# Fitting a Minibinder to a Strand Edge of LSm3

An exposed β-strand asks two things of a binder: a backbone that satisfies its hydrogen bonds, and side chains that suit the neighboring surface. At this site on the U6 snRNA-associated Sm-like protein LSm3 from Pleosporineae, that surface mixes hydrophobic and charged groups.

Target sequence: MDEKEETNEPLDLVRLCIDEIVIVKLRGDRELKGRLHAYDSHCNLVLGDVEETIFVADEEEEDLEPRVRTVKKQSEMLFVRGDSVVLIAPAEGASQ

Starting 64-residue minibinder: NNIKEIKVIAIIPIYDGGKIKRYPVVFTVKYEASGDPEEDIRRIFREVEEEVEEIREEIIRENQ

Binding was never measured; all structures and outcomes here came from computational prediction.

The binder's first strand paired with the backbone of target Phe79 and Arg81, while its helix lay against their side chains. This design was the current lead at the outset.

## Trial 1: I41D

Ile41, in the binder's helix, rested against target Ala38. Replacing it with aspartate was computed to be strongly unfavorable, and no reliable binding pose emerged. A carboxylate probably lost hydration beside the alanine methyl group without gaining a polar partner.

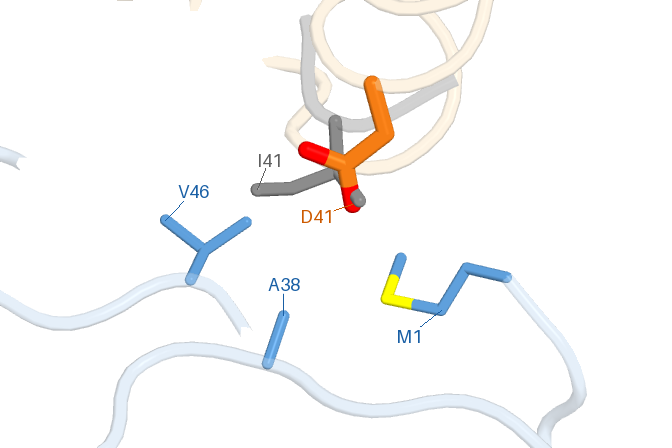
I41D is overlaid on the earlier pose, with the old side chain gray, the new one orange, and target Met1, Ala38 and Val46 blue. Here and below, any dashes link polar atoms that lie close in one sampled model; the text goes by what most predictions agree on, which may be fewer bonds.

## Trial 2: F45L/E49F

Binder Phe45 contacted target Asp40, Asn44 and Phe79, while Glu49, a helical turn away, formed a salt bridge with target Arg81. With F45L/E49F, computed binding went down sharply and the pose became uncertain. Losing the ring at position 45, the charge pair, or both could have been responsible.

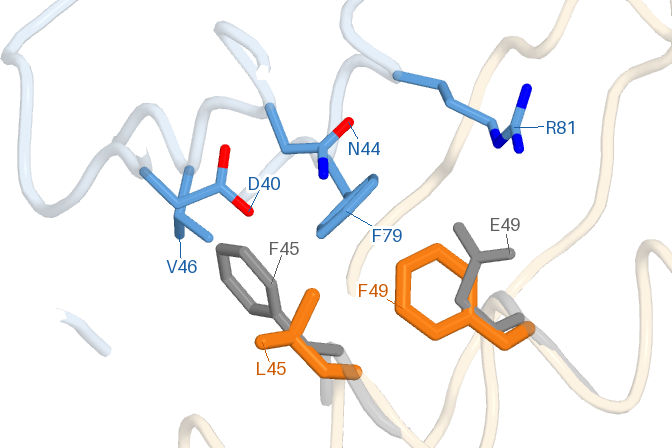
F45L/E49F is overlaid on the earlier pose near target Asp40, Asn44, Phe79 and Arg81.

## Trial 3: A10S

Ala10, on the binder's first strand, lay against target Arg81. Adding a hydroxyl through A10S was computed to be highly unfavorable. The binder could not be placed with confidence, so no contacts were available to explain the cost in this background.

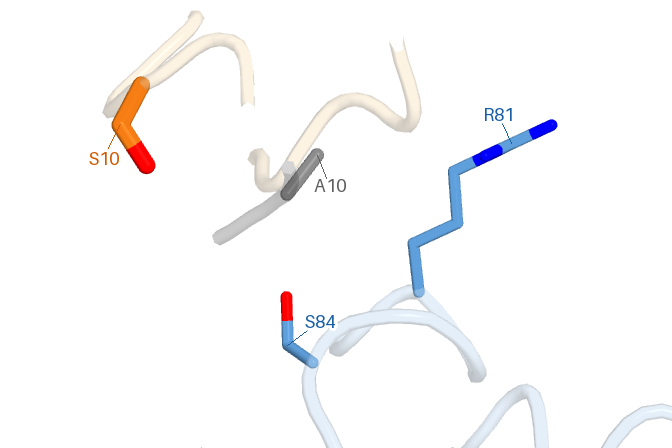
A10S is superimposed on the earlier pose beside target Arg81 and Ser84.

## Trial 4: Y31W/F45M

These edits enlarged binder Tyr31, which grazed target Met77 from the second strand, and replaced the binder's Phe45 ring beside target Asp40, Asn44 and Phe79. Computed binding went down, leaving no dependable pose. Flexible methionine may have filled the ring's space poorly, although the tryptophan could also have contributed.

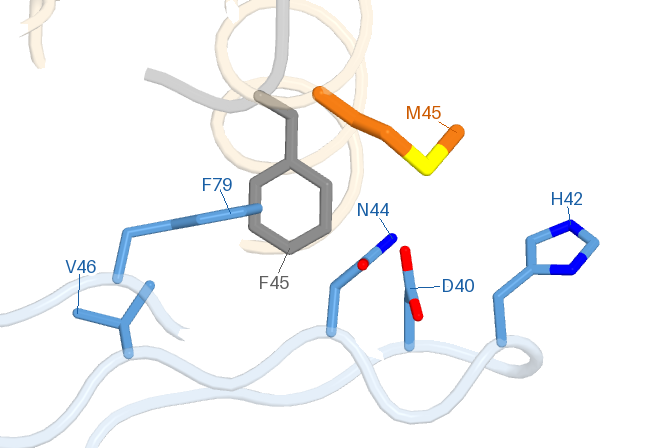
F45M is shown with target Asp40, Asn44, Val46 and Phe79.

## Trial 5: V8I

Binder Val8 sat in the pairing strand against target Phe79. When it became isoleucine, computed binding went down steeply, and the docking was unresolved. Both residues are hydrophobic and β-branched, which suggested too little room for the extra carbon.

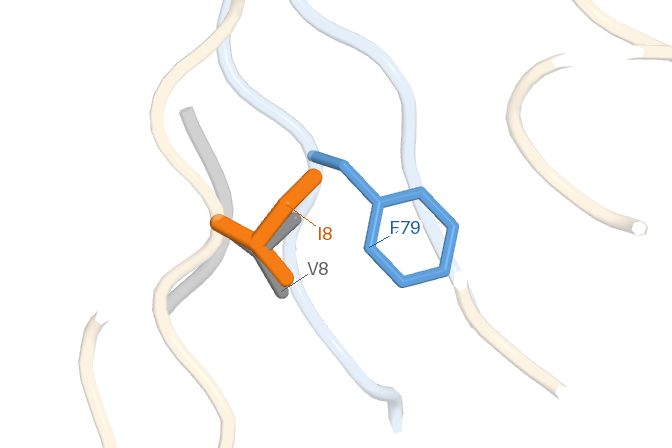
V8I is shown beside target Phe79.

## Trial 6: R42L/I44V

In the binder's helix, Arg42 had no persistent target contact, whereas Ile44 touched target Phe79. R42L/I44V was computed to be unfavorable and gave no trustworthy pose. Valine may have covered the target ring less fully, but removing the arginine could also have affected the binder's own fold.

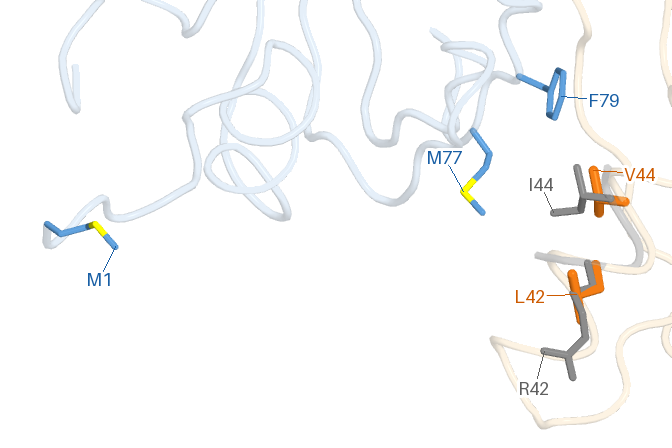
R42L/I44V appears with target Met1, Met77 and Phe79.

## Trial 7: K7H/V26L

Binder Lys7 formed a salt bridge with target Glu52, leaned on Leu78 and paired with the Phe79 backbone. Val26, on the binder's second strand, brushed target Arg30. K7H/V26L sent computed binding far down, with no clear pose. Histidine, shorter and mostly neutral, probably could not maintain the salt bridge, though leucine's effect was not isolated.

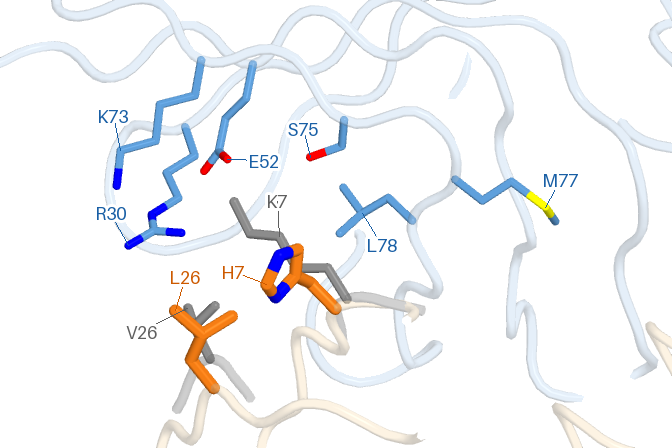
K7H/V26L appears with target Arg30, Glu52 and Leu78.

## Trial 8: K7R/V26E

The same binder positions, facing target Glu52 and Arg30, received arginine and glutamate. This pair was computed to be favorable and entered the current lead.

Arg7 kept lysine's contacts and added a hydrogen bond to target Ser75, while Glu26 formed salt bridges with target Arg30 and Lys73. Like charges also drew close: Arg7 to target Arg30 and Lys73, and Glu26 to target Glu52. Attraction within this alternating network apparently outweighed repulsion, though neither edit could be credited alone.

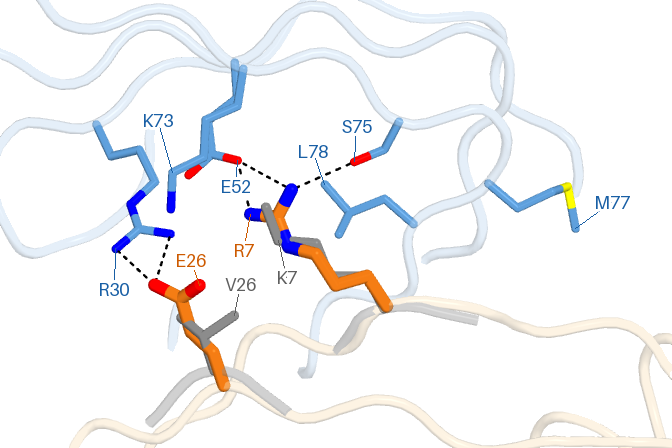
K7R/V26E is shown among target Arg30, Glu52, Lys73 and Ser75.

## Trial 9: I44V/E49R

These edits shortened binder Ile44, beside target Phe79, and reversed the charge of binder Glu49, the partner of target Arg81. Computed binding went down markedly. Val44 scarcely reached the ring, and Arg49 found no lasting target contact. Looser packing and the lost salt bridge plausibly shared the cost.

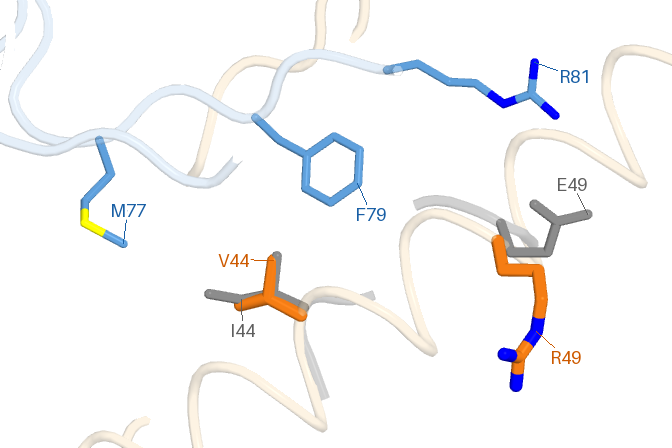
I44V/E49R is drawn with target Met77, Phe79 and Arg81.

## Trial 10: I11N

In the current lead, first-strand Ile11 lay against target Arg27, Asp83 and Ser84. Computed binding went up with asparagine, and the edit was kept. Asn11 nestled against Asp83 and Ser84 and made hydrogen bonds to both through backbone atoms. This polar patch seemed better served by an amide than by a hydrocarbon.

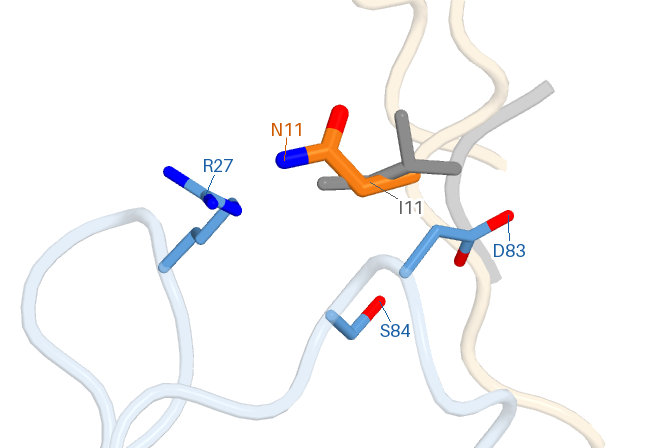
I11N is drawn with target Arg27, Asp83 and Ser84.

## Trial 11: I12N/V52Y

Binder Ile12 only skimmed target Asp83, and Val52, in the binder's helix, rested on target Arg81. I12N/V52Y was computed to be unfavorable. Tyr52 retained the Arg81 contact and hydrogen-bonded to Asp83, and Asn12 stayed peripheral, but binder Phe45 lost touch with target Ala38. The bulky tyrosine may have displaced the helix, offsetting its new bond.

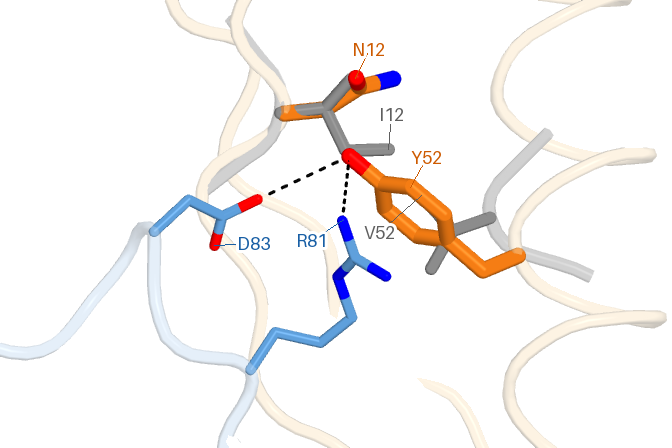
I12N/V52Y is shown near target Arg81 and Asp83.

## Trial 12: E47L/V52A

Binder Glu47, a helix residue without a steady target partner, became leucine, while Val52, beside target Arg81, became alanine. Computed binding went up, making this the current lead.

Leu47 stayed off the interface, and Ala52 still touched Arg81. Binder Val48 now reached Arg81 too, and binder Asn11 met target Arg27. Alanine perhaps let the helix settle closer, although either edit might have stabilized the helix itself.

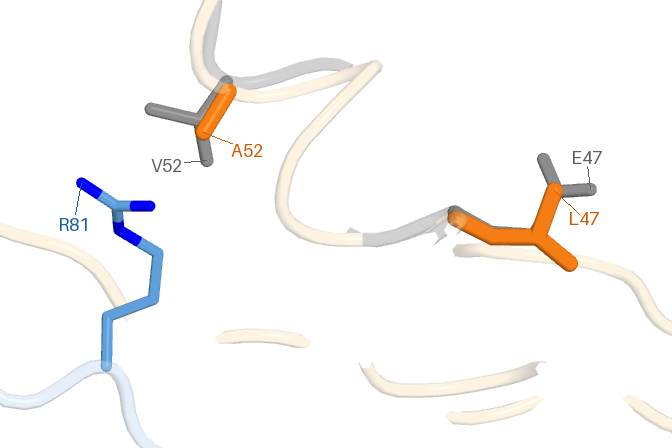
E47L/V52A is shown with target Arg81.

## Trial 13: A10S/I12F

Both edits fell on the binder's first strand, where Ala10 touched target Arg81 and Ile12 grazed target Asp83. Computed binding was essentially unchanged, so the current lead stood.

Ser10 kept alanine's contact, and Phe12 merely brushed Arg81 and Asp83. Binder Val8 gained contact with Arg81 as binder Ile9 lost target Arg30, possibly an even trade. Serine's earlier penalty apparently depended on the surrounding sequence.

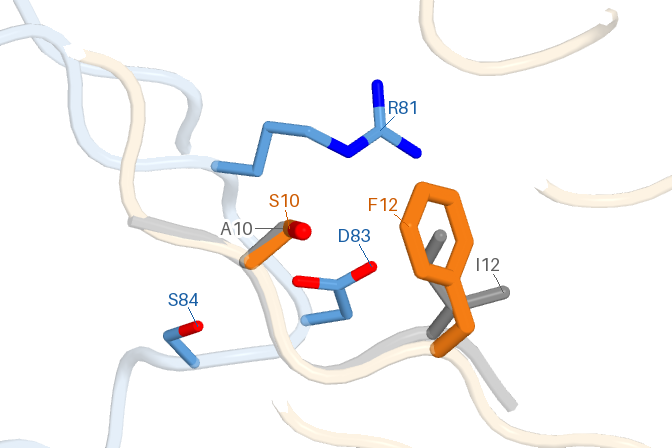
A10S/I12F appears beside target Arg81, Asp83 and Ser84.

## Trial 14: E26Y/F45V

Binder Glu26 held a salt bridge to target Arg30, and binder Phe45 now spanned target Ala38, Tyr39, Asp40, Asn44, Val46 and Phe79. E26Y/F45V was computed to be unfavorable. Tyr26 lay against Arg30 with a hydrogen bond in place of the salt bridge, while Val45 reached only Asn44 and Phe79. The smaller footprint and missing charge probably outweighed the contacts gained elsewhere.

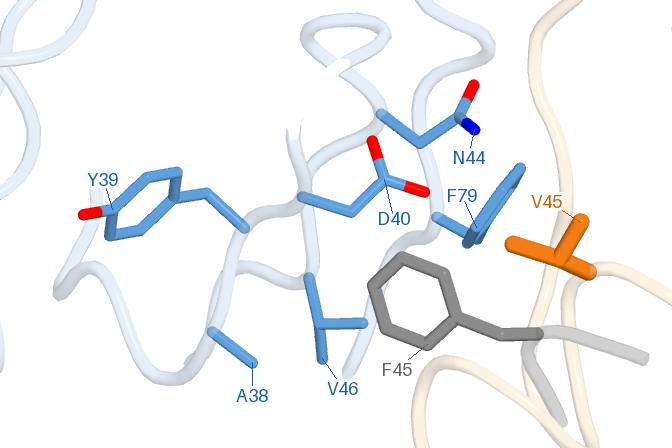
F45V appears with target Ala38, Tyr39, Asp40, Asn44, Val46 and Phe79.

## Trial 15: A10S/E49D

Target Arg81 lay against binder Ala10 but by now hardly met binder Glu49. A10S/E49D left computed binding about level and was not retained. Ser10 hydrogen-bonded to target Arg81 and Asp83, and Asp49 formed a salt bridge with Arg81. These bonds may only have repaid the cost of displacing water.

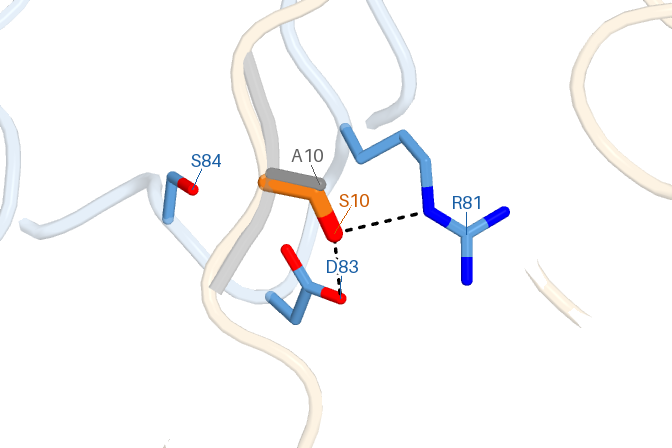
A10S is drawn with target Arg81, Asp83 and Ser84.

## Trial 16: A10S/P37K

Binder Ala10, against target Arg81, was changed together with Pro37, a binder helix residue lacking regular target contact. The pair was computed to be roughly neutral, leaving the current lead in place. Ser10 again bonded to target Arg81 and Asp83, while Lys37 just reached target His37. Exchanging water for polar partners again seemed to yield little.

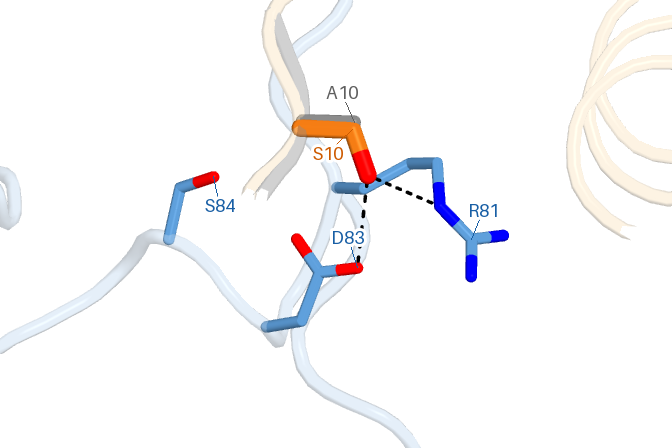
A10S is shown beside target Arg81, Asp83 and Ser84.

## Trial 17: I6V/N11I

Binder Ile6 contacted target Met77, Leu78 and Phe79, while binder Asn11 hydrogen-bonded to target Asp83 and Ser84. With I6V/N11I, computed binding went down.

Val6 kept the same neighbors, but Ile11 touched the polar patch without hydrogen bonding. Binder Arg7 gained a backbone bond to target Met77, while binder Pro13, Arg22 and Phe45 lost contacts. Reversing I11N was a likely cause, although valine's share remained unknown.

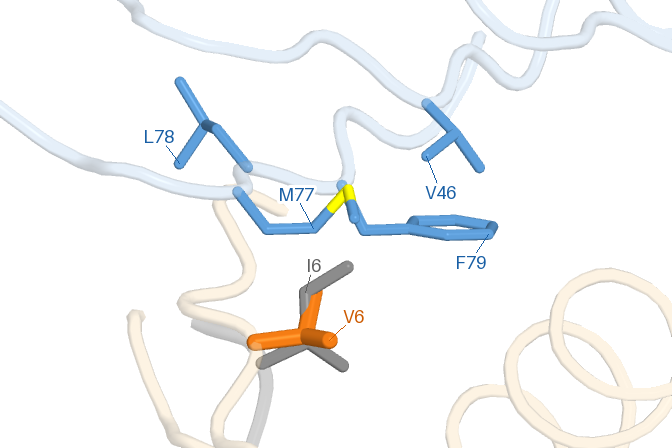
I6V is shown with target Val46, Met77, Leu78 and Phe79.

## What the target wants from a binder

The best design came from trial 12 and carried K7R/I11N/V26E/E47L/V52A. Together, these edits were computed to be strongly favorable relative to the start, and the interface was predicted with confidence.

Final sequence: NNIKEIRVIANIPIYDGGKIKRYPVEFTVKYEASGDPEEDIRRIFRLVEEEAEEIREEIIRENQ

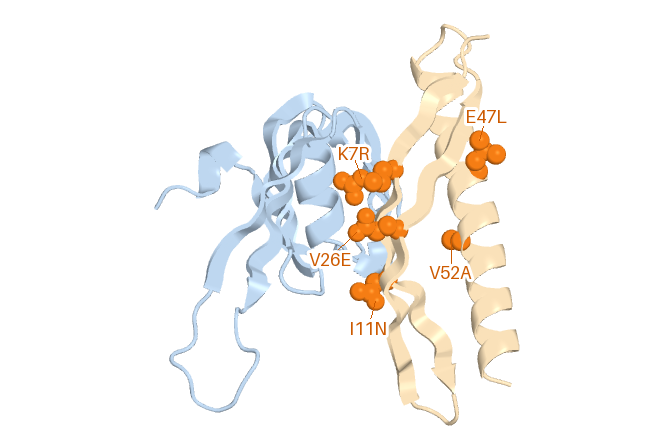
The final complex is shown with the target pale blue, the binder pale orange, and side chains that differ from the start as orange spheres.

The predictions favor a binder strand paired with the backbone of target Phe79 and Arg81, with hydrophobic Ile6 and Ile9 against target Leu78. Binder Val8, Ile44, Phe45 and Val48 surround the Phe79 ring, and Ile41 covers target Ala38. The polar flanks appear to suit Arg7 and Glu26 together, opposite target Glu52 and Arg30, and an amide at position 11 beside target Asp83 and Ser84. Small residues at binder positions 10 and 52 fit against target Arg81.

The predictions argue against aspartate at binder position 41 and extra bulk at 8. Less certainly, because the edits came in pairs, they disfavor histidine at 7, a shorter side chain at 44, loss of the ring at 45, phenylalanine or arginine at 49, and tyrosine at 52. Serine at 10 brought no computed gain, even when it added hydrogen bonds.